Minibinder variants against a Psychrosphaera DUF4404 family protein

The target is a DUF4404 family protein from Psychrosphaera.

Target sequence: MEEFNMLPVELVDSLSKLHAELETSKDVDPQTLNQVRELDKQLHEMLKSNELKAEETMLSQLLALEAKFAAEHPTLERITRDVIDRLAMMGV

Starting binder sequence: SAEEELREALEELRRLIEELRAEDRELAEITAETLEIILDNIEENVRSGSGTPIEVLIEIVRALVGQARGYLEVVRQ

The predicted pose of the binder on its target:
Amino acid sequence: MEEFNMLPVELVDSLSKLHAELETSKDVDPQTLNQVRELDKQLHEMLKSNELKAEETMLSQLLALEAKFAAEHPTLERITRDVIDRLAMMGV
Amino acid sequence: SAEEELREALEELRRLIEELRAEDRELAEITAETLEIILDNIEENVRSGSGTPIEVLIEIVRALVGQARGYLEVVRQ
């Protein structure tokens, strides 16, 4: 019997924190916001499929986002790292 | 009963999803959609009888309720 687990819950927690921090952050450029929107689309498709596997491009996009945040958005960088770690726990 | 606890938690989560959608903010709408997808998956798990213990489902849904409430508090500041 397949058991529903806590990994999607932990991922949603990290994503919600990312979204909340984006709402309060200034100077996040439109390209970066579009990257977050594309990431959200991919995560929604992963969750709808219930396969719990992220494509390799999703990990690459998250790493690029983290690098973009590193200089001027340390809170966003930390939260983005949390998302990466949650996806790694799901077997990405 | 455990079944009533689960139903109450699911109803609360769905209400919070509606509150997020009412915030008229793109990122709140994205969060609401994410939560709704997970809620729909949980409801299908229950309907299909797939074997997840009901106590585990209650804990999961209550965690999601707490996350939704926390996000609303931040967005409303």

All structures here are predictions, and each effect on binding is computed from the modelled interface, not measured.

The first variant makes the change I58E in the starting binder, which serves as the initial working design. Ile58 sits in helix 3 and has no consistent contact with the target. The change is predicted to be tolerated, with no gain, and is not kept. Glu58 does not engage the target either, which probably explains why the added charge matters so little.

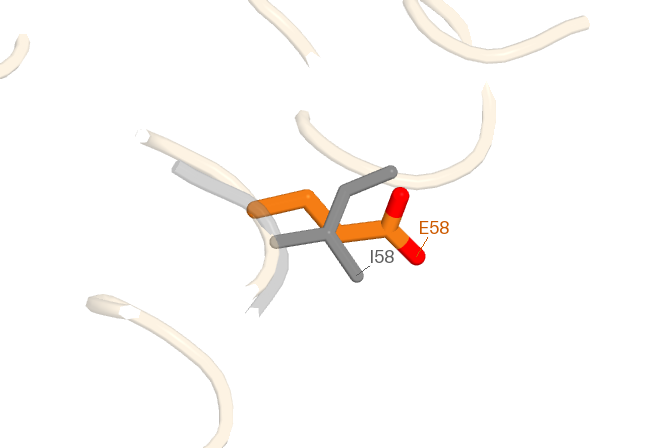
I58E, with the old side chain in gray and the new in orange; target residues, blue in the close-ups, are too distant to appear here. Only one of the repeated predictions is pictured each time, with dashes for its possible hydrogen bonds; the text follows the consensus of the predictions, so the two can differ.

I60V+Y71H alters two helix 3 residues: Ile60 lies against target Phe4, Asn5, Met6 and Val9, and Tyr71 against target Ser16, His19 and Ala20. Predicted affinity is about level, and the working design stands. Val60 gives up Asn5 and His71 gives up Ser16, while the binder backbone at Leu27 and Ala28 gains hydrogen bonds to target Glu23. Histidine's flat ring may be an adequate substitute for tyrosine's over His19 and Ala20.

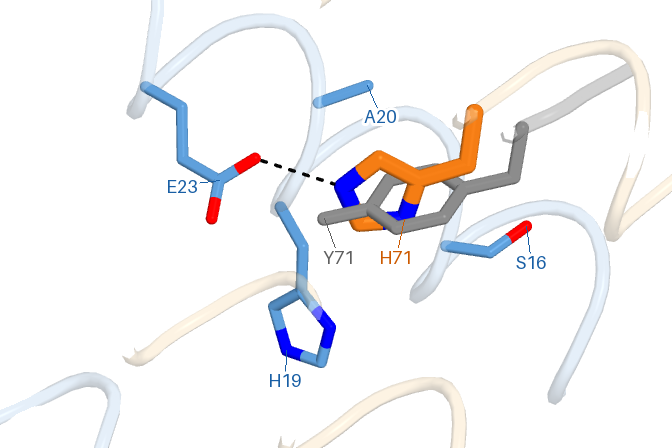
Y71H beside target Ser16, His19, Ala20 and Glu23.

R25F+S50T changes two binder loop residues. Arg25 forms a salt bridge with target Glu23, whereas Ser50 only grazes target Met1 and Glu2. The variant is a far poorer predicted binder and is dropped. It cannot be placed reliably on the target, so its contacts are unknown. Loss of the salt bridge is the likelier cause, although neither change is tested alone.

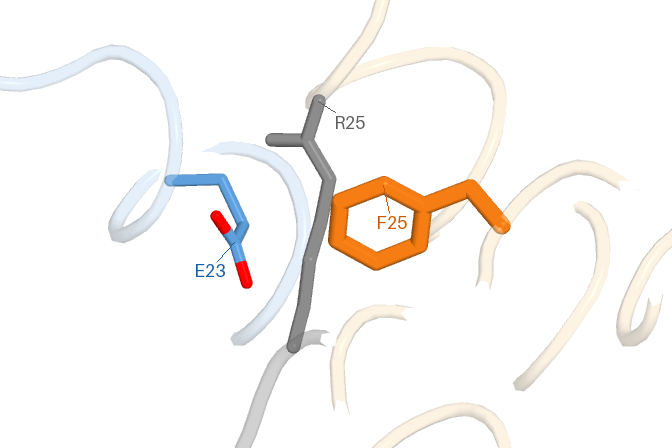
R25F near target Glu23, with the variant overlaid on the earlier design's pose.

In helix 2, E33A+I37Y replaces Glu33, which touches target His44, and Ile37, which rests on target His44, Leu47 and Lys48. The modelled interface deteriorates, and neither change is kept. Ala33 makes no lasting contact, and Tyr37 leaves His44, though it hydrogen bonds to the backbone of Leu47 and Lys48. Binder Ile38 and Asn41 both lose their hold on Leu47, so the bulky ring may gain its bonds at its neighbours' expense.

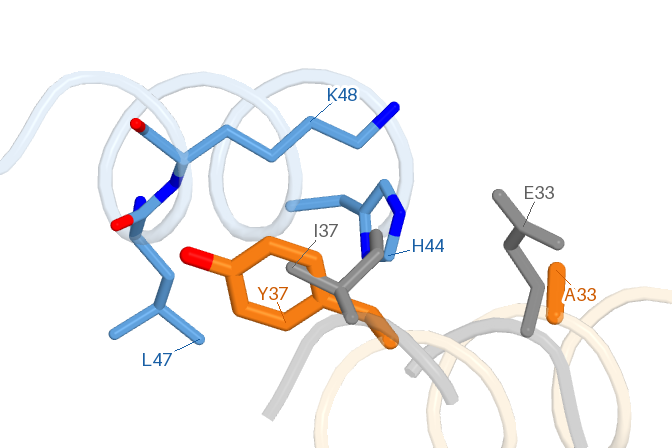
E33A+I37Y with target His44, Leu47 and Lys48.

I60V alone shortens the helix 3 side chain that meets target Phe4, Asn5, Met6 and Val9. The variant performs about as well in silico as the working design, which stays in place. Val60 retains only Met6 and Val9, suggesting that the full reach of isoleucine is unnecessary here.

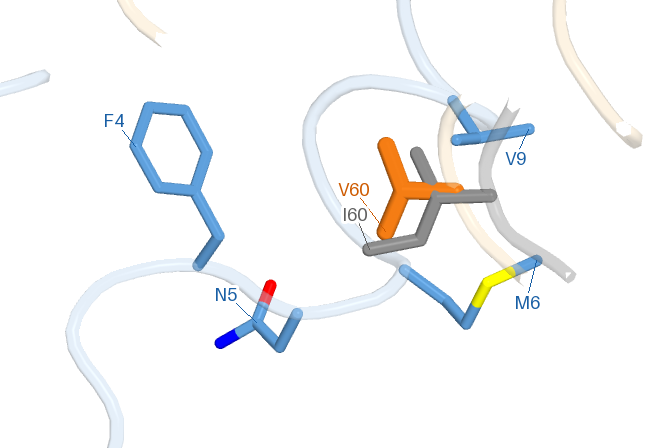
I60V among target Phe4, Asn5, Met6 and Val9.

T52F replaces a binder loop threonine that both leans on target Phe4 and hydrogen bonds to its backbone. Predicted affinity falls, so Thr52 stays. Phe52 still touches Phe4 but has no hydroxyl to make the bond, a plausible reason for the decline. Contacts also lapse elsewhere, including binder Asn41 with target Phe4 and binder Leu64 with target Val9.

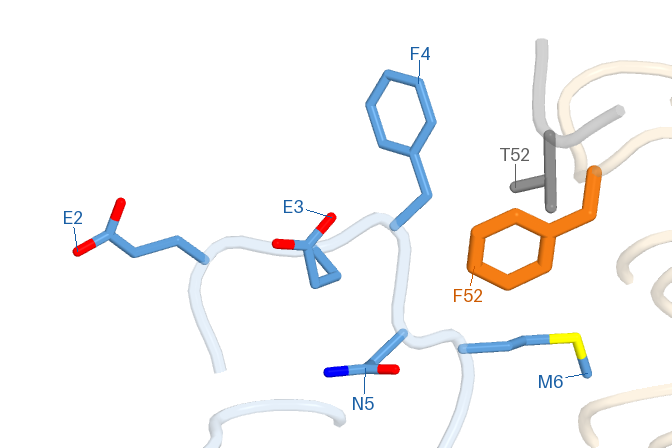
T52F alongside target Glu2, Glu3, Phe4, Asn5 and Met6.

Y71M puts methionine in place of the helix 3 ring that covers target Ser16, His19 and Ala20. The change is predicted to be severely damaging and is discarded. No dependable binding arrangement emerges. Since histidine is tolerated here, the site seems to favor a rigid, flat ring over a flexible hydrophobic chain.

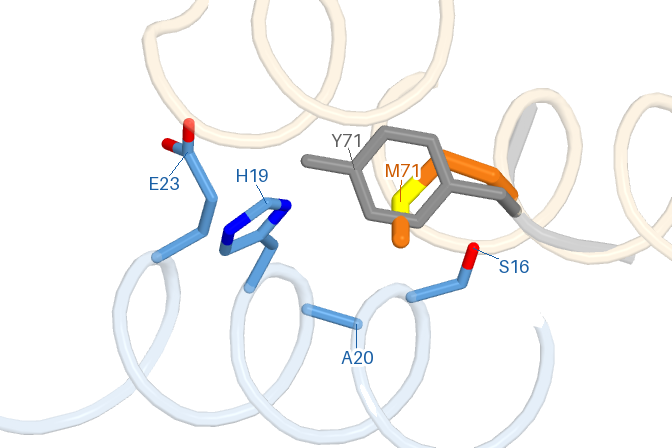
Y71M overlaid on the earlier design's pose, with target Ser16, His19, Ala20 and Glu23.

T34E+N41K acts on helix 2, where Thr34 hydrogen bonds to target His44, and Asn41 touches target Phe4 and bonds to the backbone of target Leu47. The modelled interface improves greatly, and this variant becomes the working design. Glu34 keeps the His44 bond and also packs against target Val12, Leu15 and His44, while Lys41 preserves the asparagine's contacts. The longer glutamate may fill space that threonine leaves open, apparently outweighing the like charge of nearby target Asp40, but the credit cannot be divided between the two changes.

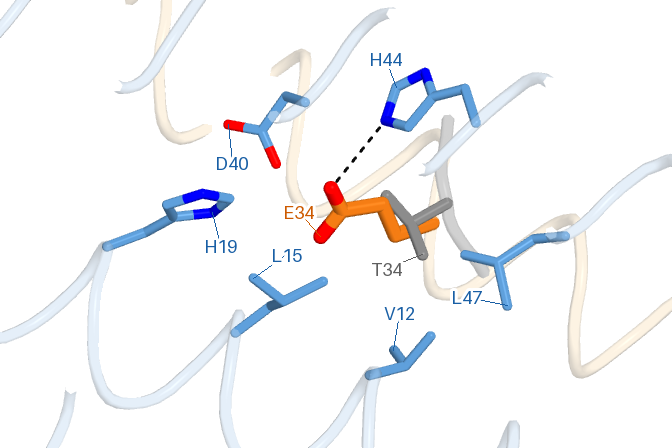
T34E with target Val12, Leu15, His19, Asp40, His44 and Leu47.

Y71E replaces a tyrosine that, in the new working design, lies on target His19, Ala20 and Glu23 and hydrogen bonds to Glu23. Predicted affinity falls sharply, and the change is left behind. Glu71 only brushes target Ser16, His19 and Ala20. The missing ring is again the likely problem, perhaps compounded by a negative charge near Glu23.

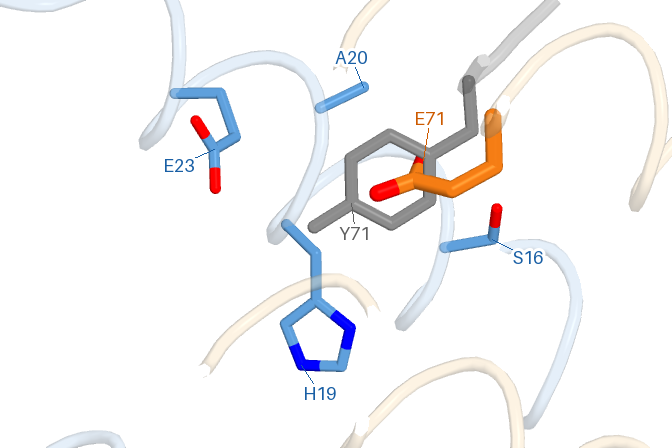
Y71E with target Ser16, His19, Ala20 and Glu23.

T31F+E34T changes two residues in helix 2. Thr31 touches target Ser16 and hydrogen bonds to target His19, while Glu34 reaches target Val12, Leu15 and His44. The variant underperforms in silico and is not adopted. Phe31 meets Val12 and Ser16 but lacks the His19 bond, and Thr34 keeps only its bond to His44. This fits a useful role for Glu34, although the lost bond at position 31 could also account for the result.

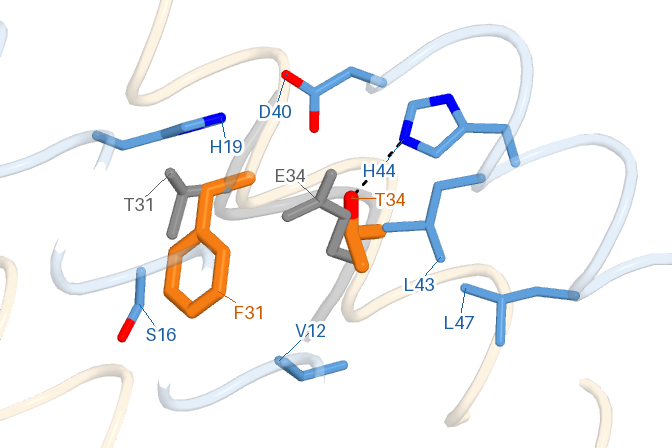
T31F+E34T with target Val12, Ser16, His19, Asp40, Leu43, His44 and Leu47.

L27I swaps in an isomer near the start of helix 2, where Leu27 contacts target His19 and Leu22. The modelled interface deteriorates badly, so leucine remains. Ile27 touches target His19 and Ala20 but misses Leu22. Binder Glu26 also stops packing against target Arg37, as does binder Ile30 against target Asp40. Branching next to the backbone probably fits this site poorly and shifts how the helix sits.

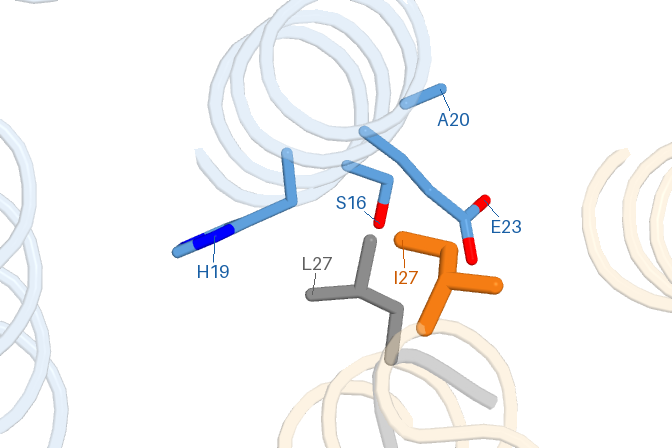
L27I with target Ser16, His19, Ala20 and Glu23, the old binder overlaid on the new pose.

I30N+T31H alters adjacent helix 2 residues: Ile30 rests on target His19 and Asp40, and Thr31 contacts target Ser16 and bonds to His19. The result is a much poorer predicted binder, and it is set aside. Its placement is too uncertain for contacts to be read. Both changes border His19, so lost hydrophobic packing, crowding by the new histidine, or both could be responsible.

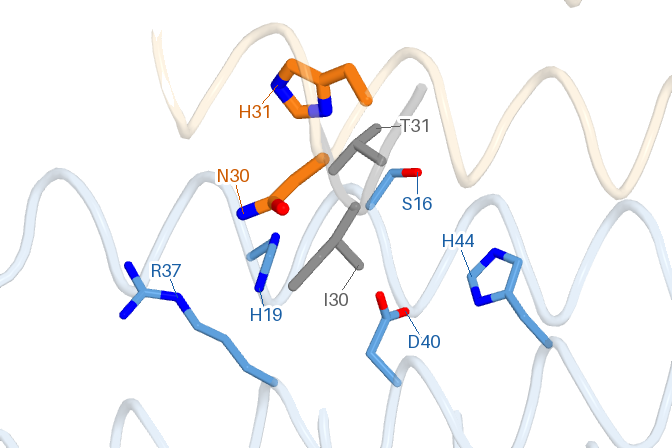
I30N+T31H with target Ser16, His19, Arg37, Asp40 and His44.

I60A+Y71F trims two helix 3 side chains. Ile60 currently touches target Phe4, Met6 and Val9, and Tyr71 covers target His19 and Ala20 while bonding to target Glu23. Predicted affinity rises, and both changes enter the working design. Ala60 keeps Phe4 and Met6, and Phe71 keeps His19 and Ala20, so the tyrosine hydroxyl appears dispensable. Binder Arg25 and Leu27 now pack against Glu23, and binder Leu57 against Phe4. The smaller side chains may let the binder settle more comfortably, though neither change is isolated.

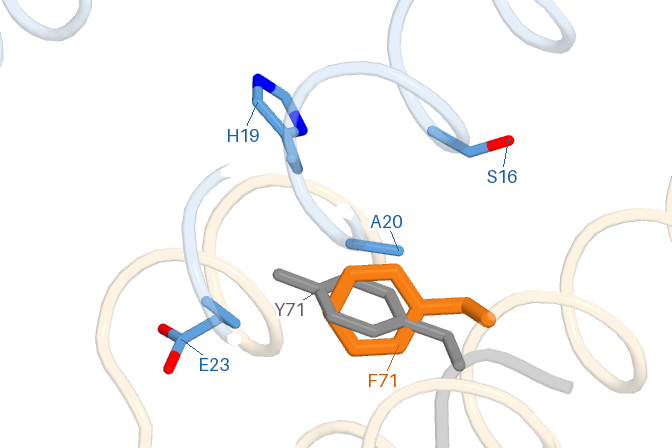
Y71F next to target Ser16, His19, Ala20 and Glu23.

E26V+I42K changes opposite ends of helix 2, where Glu26 forms a salt bridge with target Arg37 and Ile42 lies against target Phe4. The pair is predicted to be highly damaging and is not carried forward. The model finds no trustworthy position for the binder. Valine cannot pair with arginine's charge, and lysine brings a charge to a hydrophobic contact, so either change may be at fault.

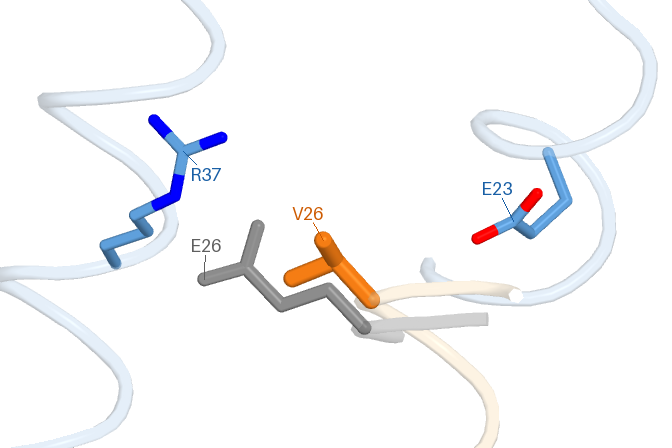
E26V with target Glu23 and Arg37, the variant overlaid on the earlier design's pose.

L27F replaces the helix 2 leucine that now touches target His19, Leu22 and Glu23 and bonds through its backbone to Glu23. The variant outperforms the working design in silico and takes its place. Phe27 keeps these contacts and extends to target Leu33 and Val36. Like leucine and unlike isoleucine, phenylalanine is unbranched at its first side-chain carbon, and its ring seems to reach further into a hydrophobic patch between the target's helices.

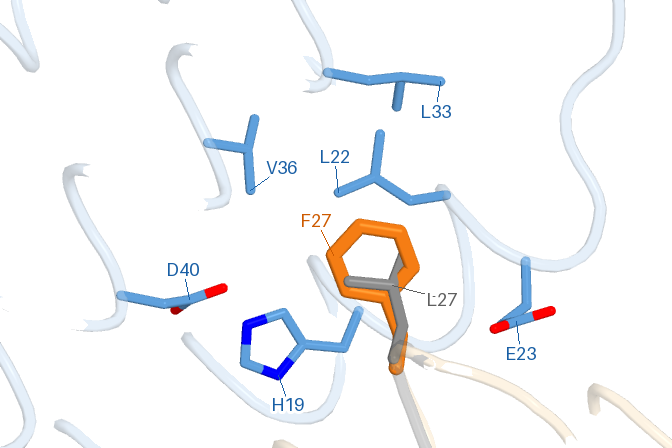
L27F among target His19, Leu22, Glu23, Leu33, Val36 and Asp40.

I30V removes one carbon from the helix 2 residue lying on target His19 and Asp40. The modelled interface is essentially unchanged, and Ile30 is retained. Val30 touches the same residues, so a slightly smaller hydrophobic side chain appears sufficient.

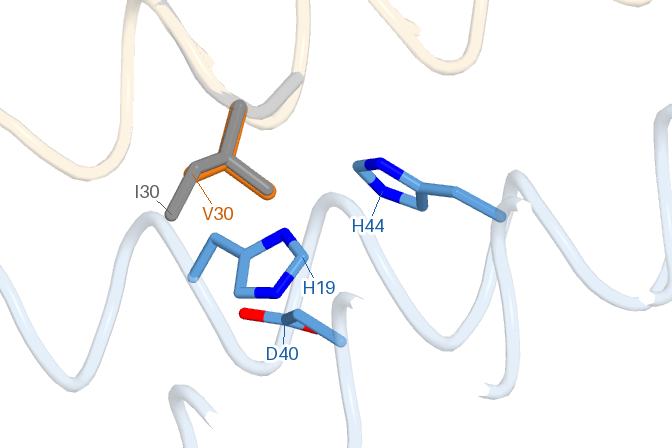
I30V with target His19, Asp40 and His44.

I37R+T52F replaces Ile37 in helix 2, which contacts target His44, Leu47 and Lys48, and Thr52 in the loop, which touches target Phe4 and bonds to its backbone. This is a poorer predicted binder, and the working design stands. Arg37 retains only Lys48. Phe52 spreads over target Met1, Glu3 and Phe4 but again lacks the hydrogen bond. Because T52F alone is already unfavorable in the starting binder, the cost of Arg37 is uncertain.

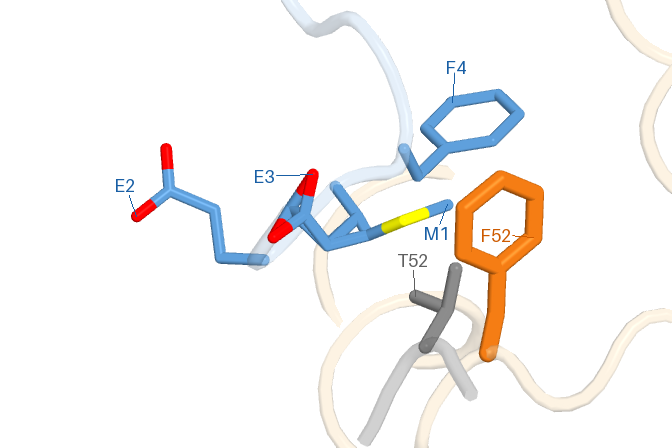
T52F with target Met1, Glu2, Glu3 and Phe4.

The best design overall carries L27F+T34E+N41K+I60A+Y71F. It is a far better predicted binder than the start, and its interface is modelled with confidence.

Final binder sequence: SAEEELREALEELRRLIEELRAEDREFAEITAEELEIILDKIEENVRSGSGTPIEVLIEAVRALVGQARGFLEVVRQ

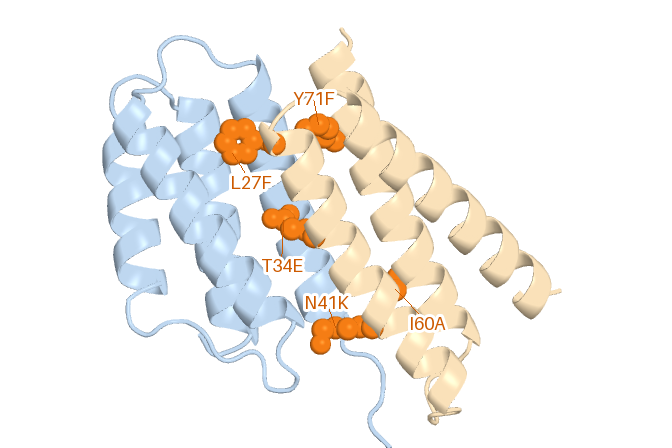
The whole final complex, with the target in pale blue, the binder in pale orange and side chains that differ from the start as orange spheres.

The predictions favor a binder that surrounds target His19 from helices 2 and 3. Binder position 27 does best with phenylalanine, which reaches target Leu22, Leu33 and Val36. Position 71 calls for an aromatic ring over target His19 and Ala20, with phenylalanine, tyrosine and histidine all accepted. Between them, the favored designs keep isoleucine or valine at 30 and a hydrogen-bonding threonine at 31. Further along helix 2, Glu34 and Lys41 are favored as a pair, the first reaching target Val12, Leu15 and His44, the second bonding to the backbone of target Leu47 and Ser49, with binder Ile37 packed between them.

At the edges, the favored designs preserve salt bridges from binder Arg25 to target Glu23 and from binder Glu26 to target Arg37, and hold target Phe4 with a hydrophobic Ile42 and a hydrogen-bonding Thr52. Binder position 60 can be small, and 58 accepts a negative charge. Single changes argue against isoleucine at 27, phenylalanine at 52, and methionine or glutamate at 71. With less certainty, since the evidence comes from paired changes, the predictions also disfavor removing either salt bridge, placing polar or charged residues at 30 or 42, and adding bulk at 31 or 37.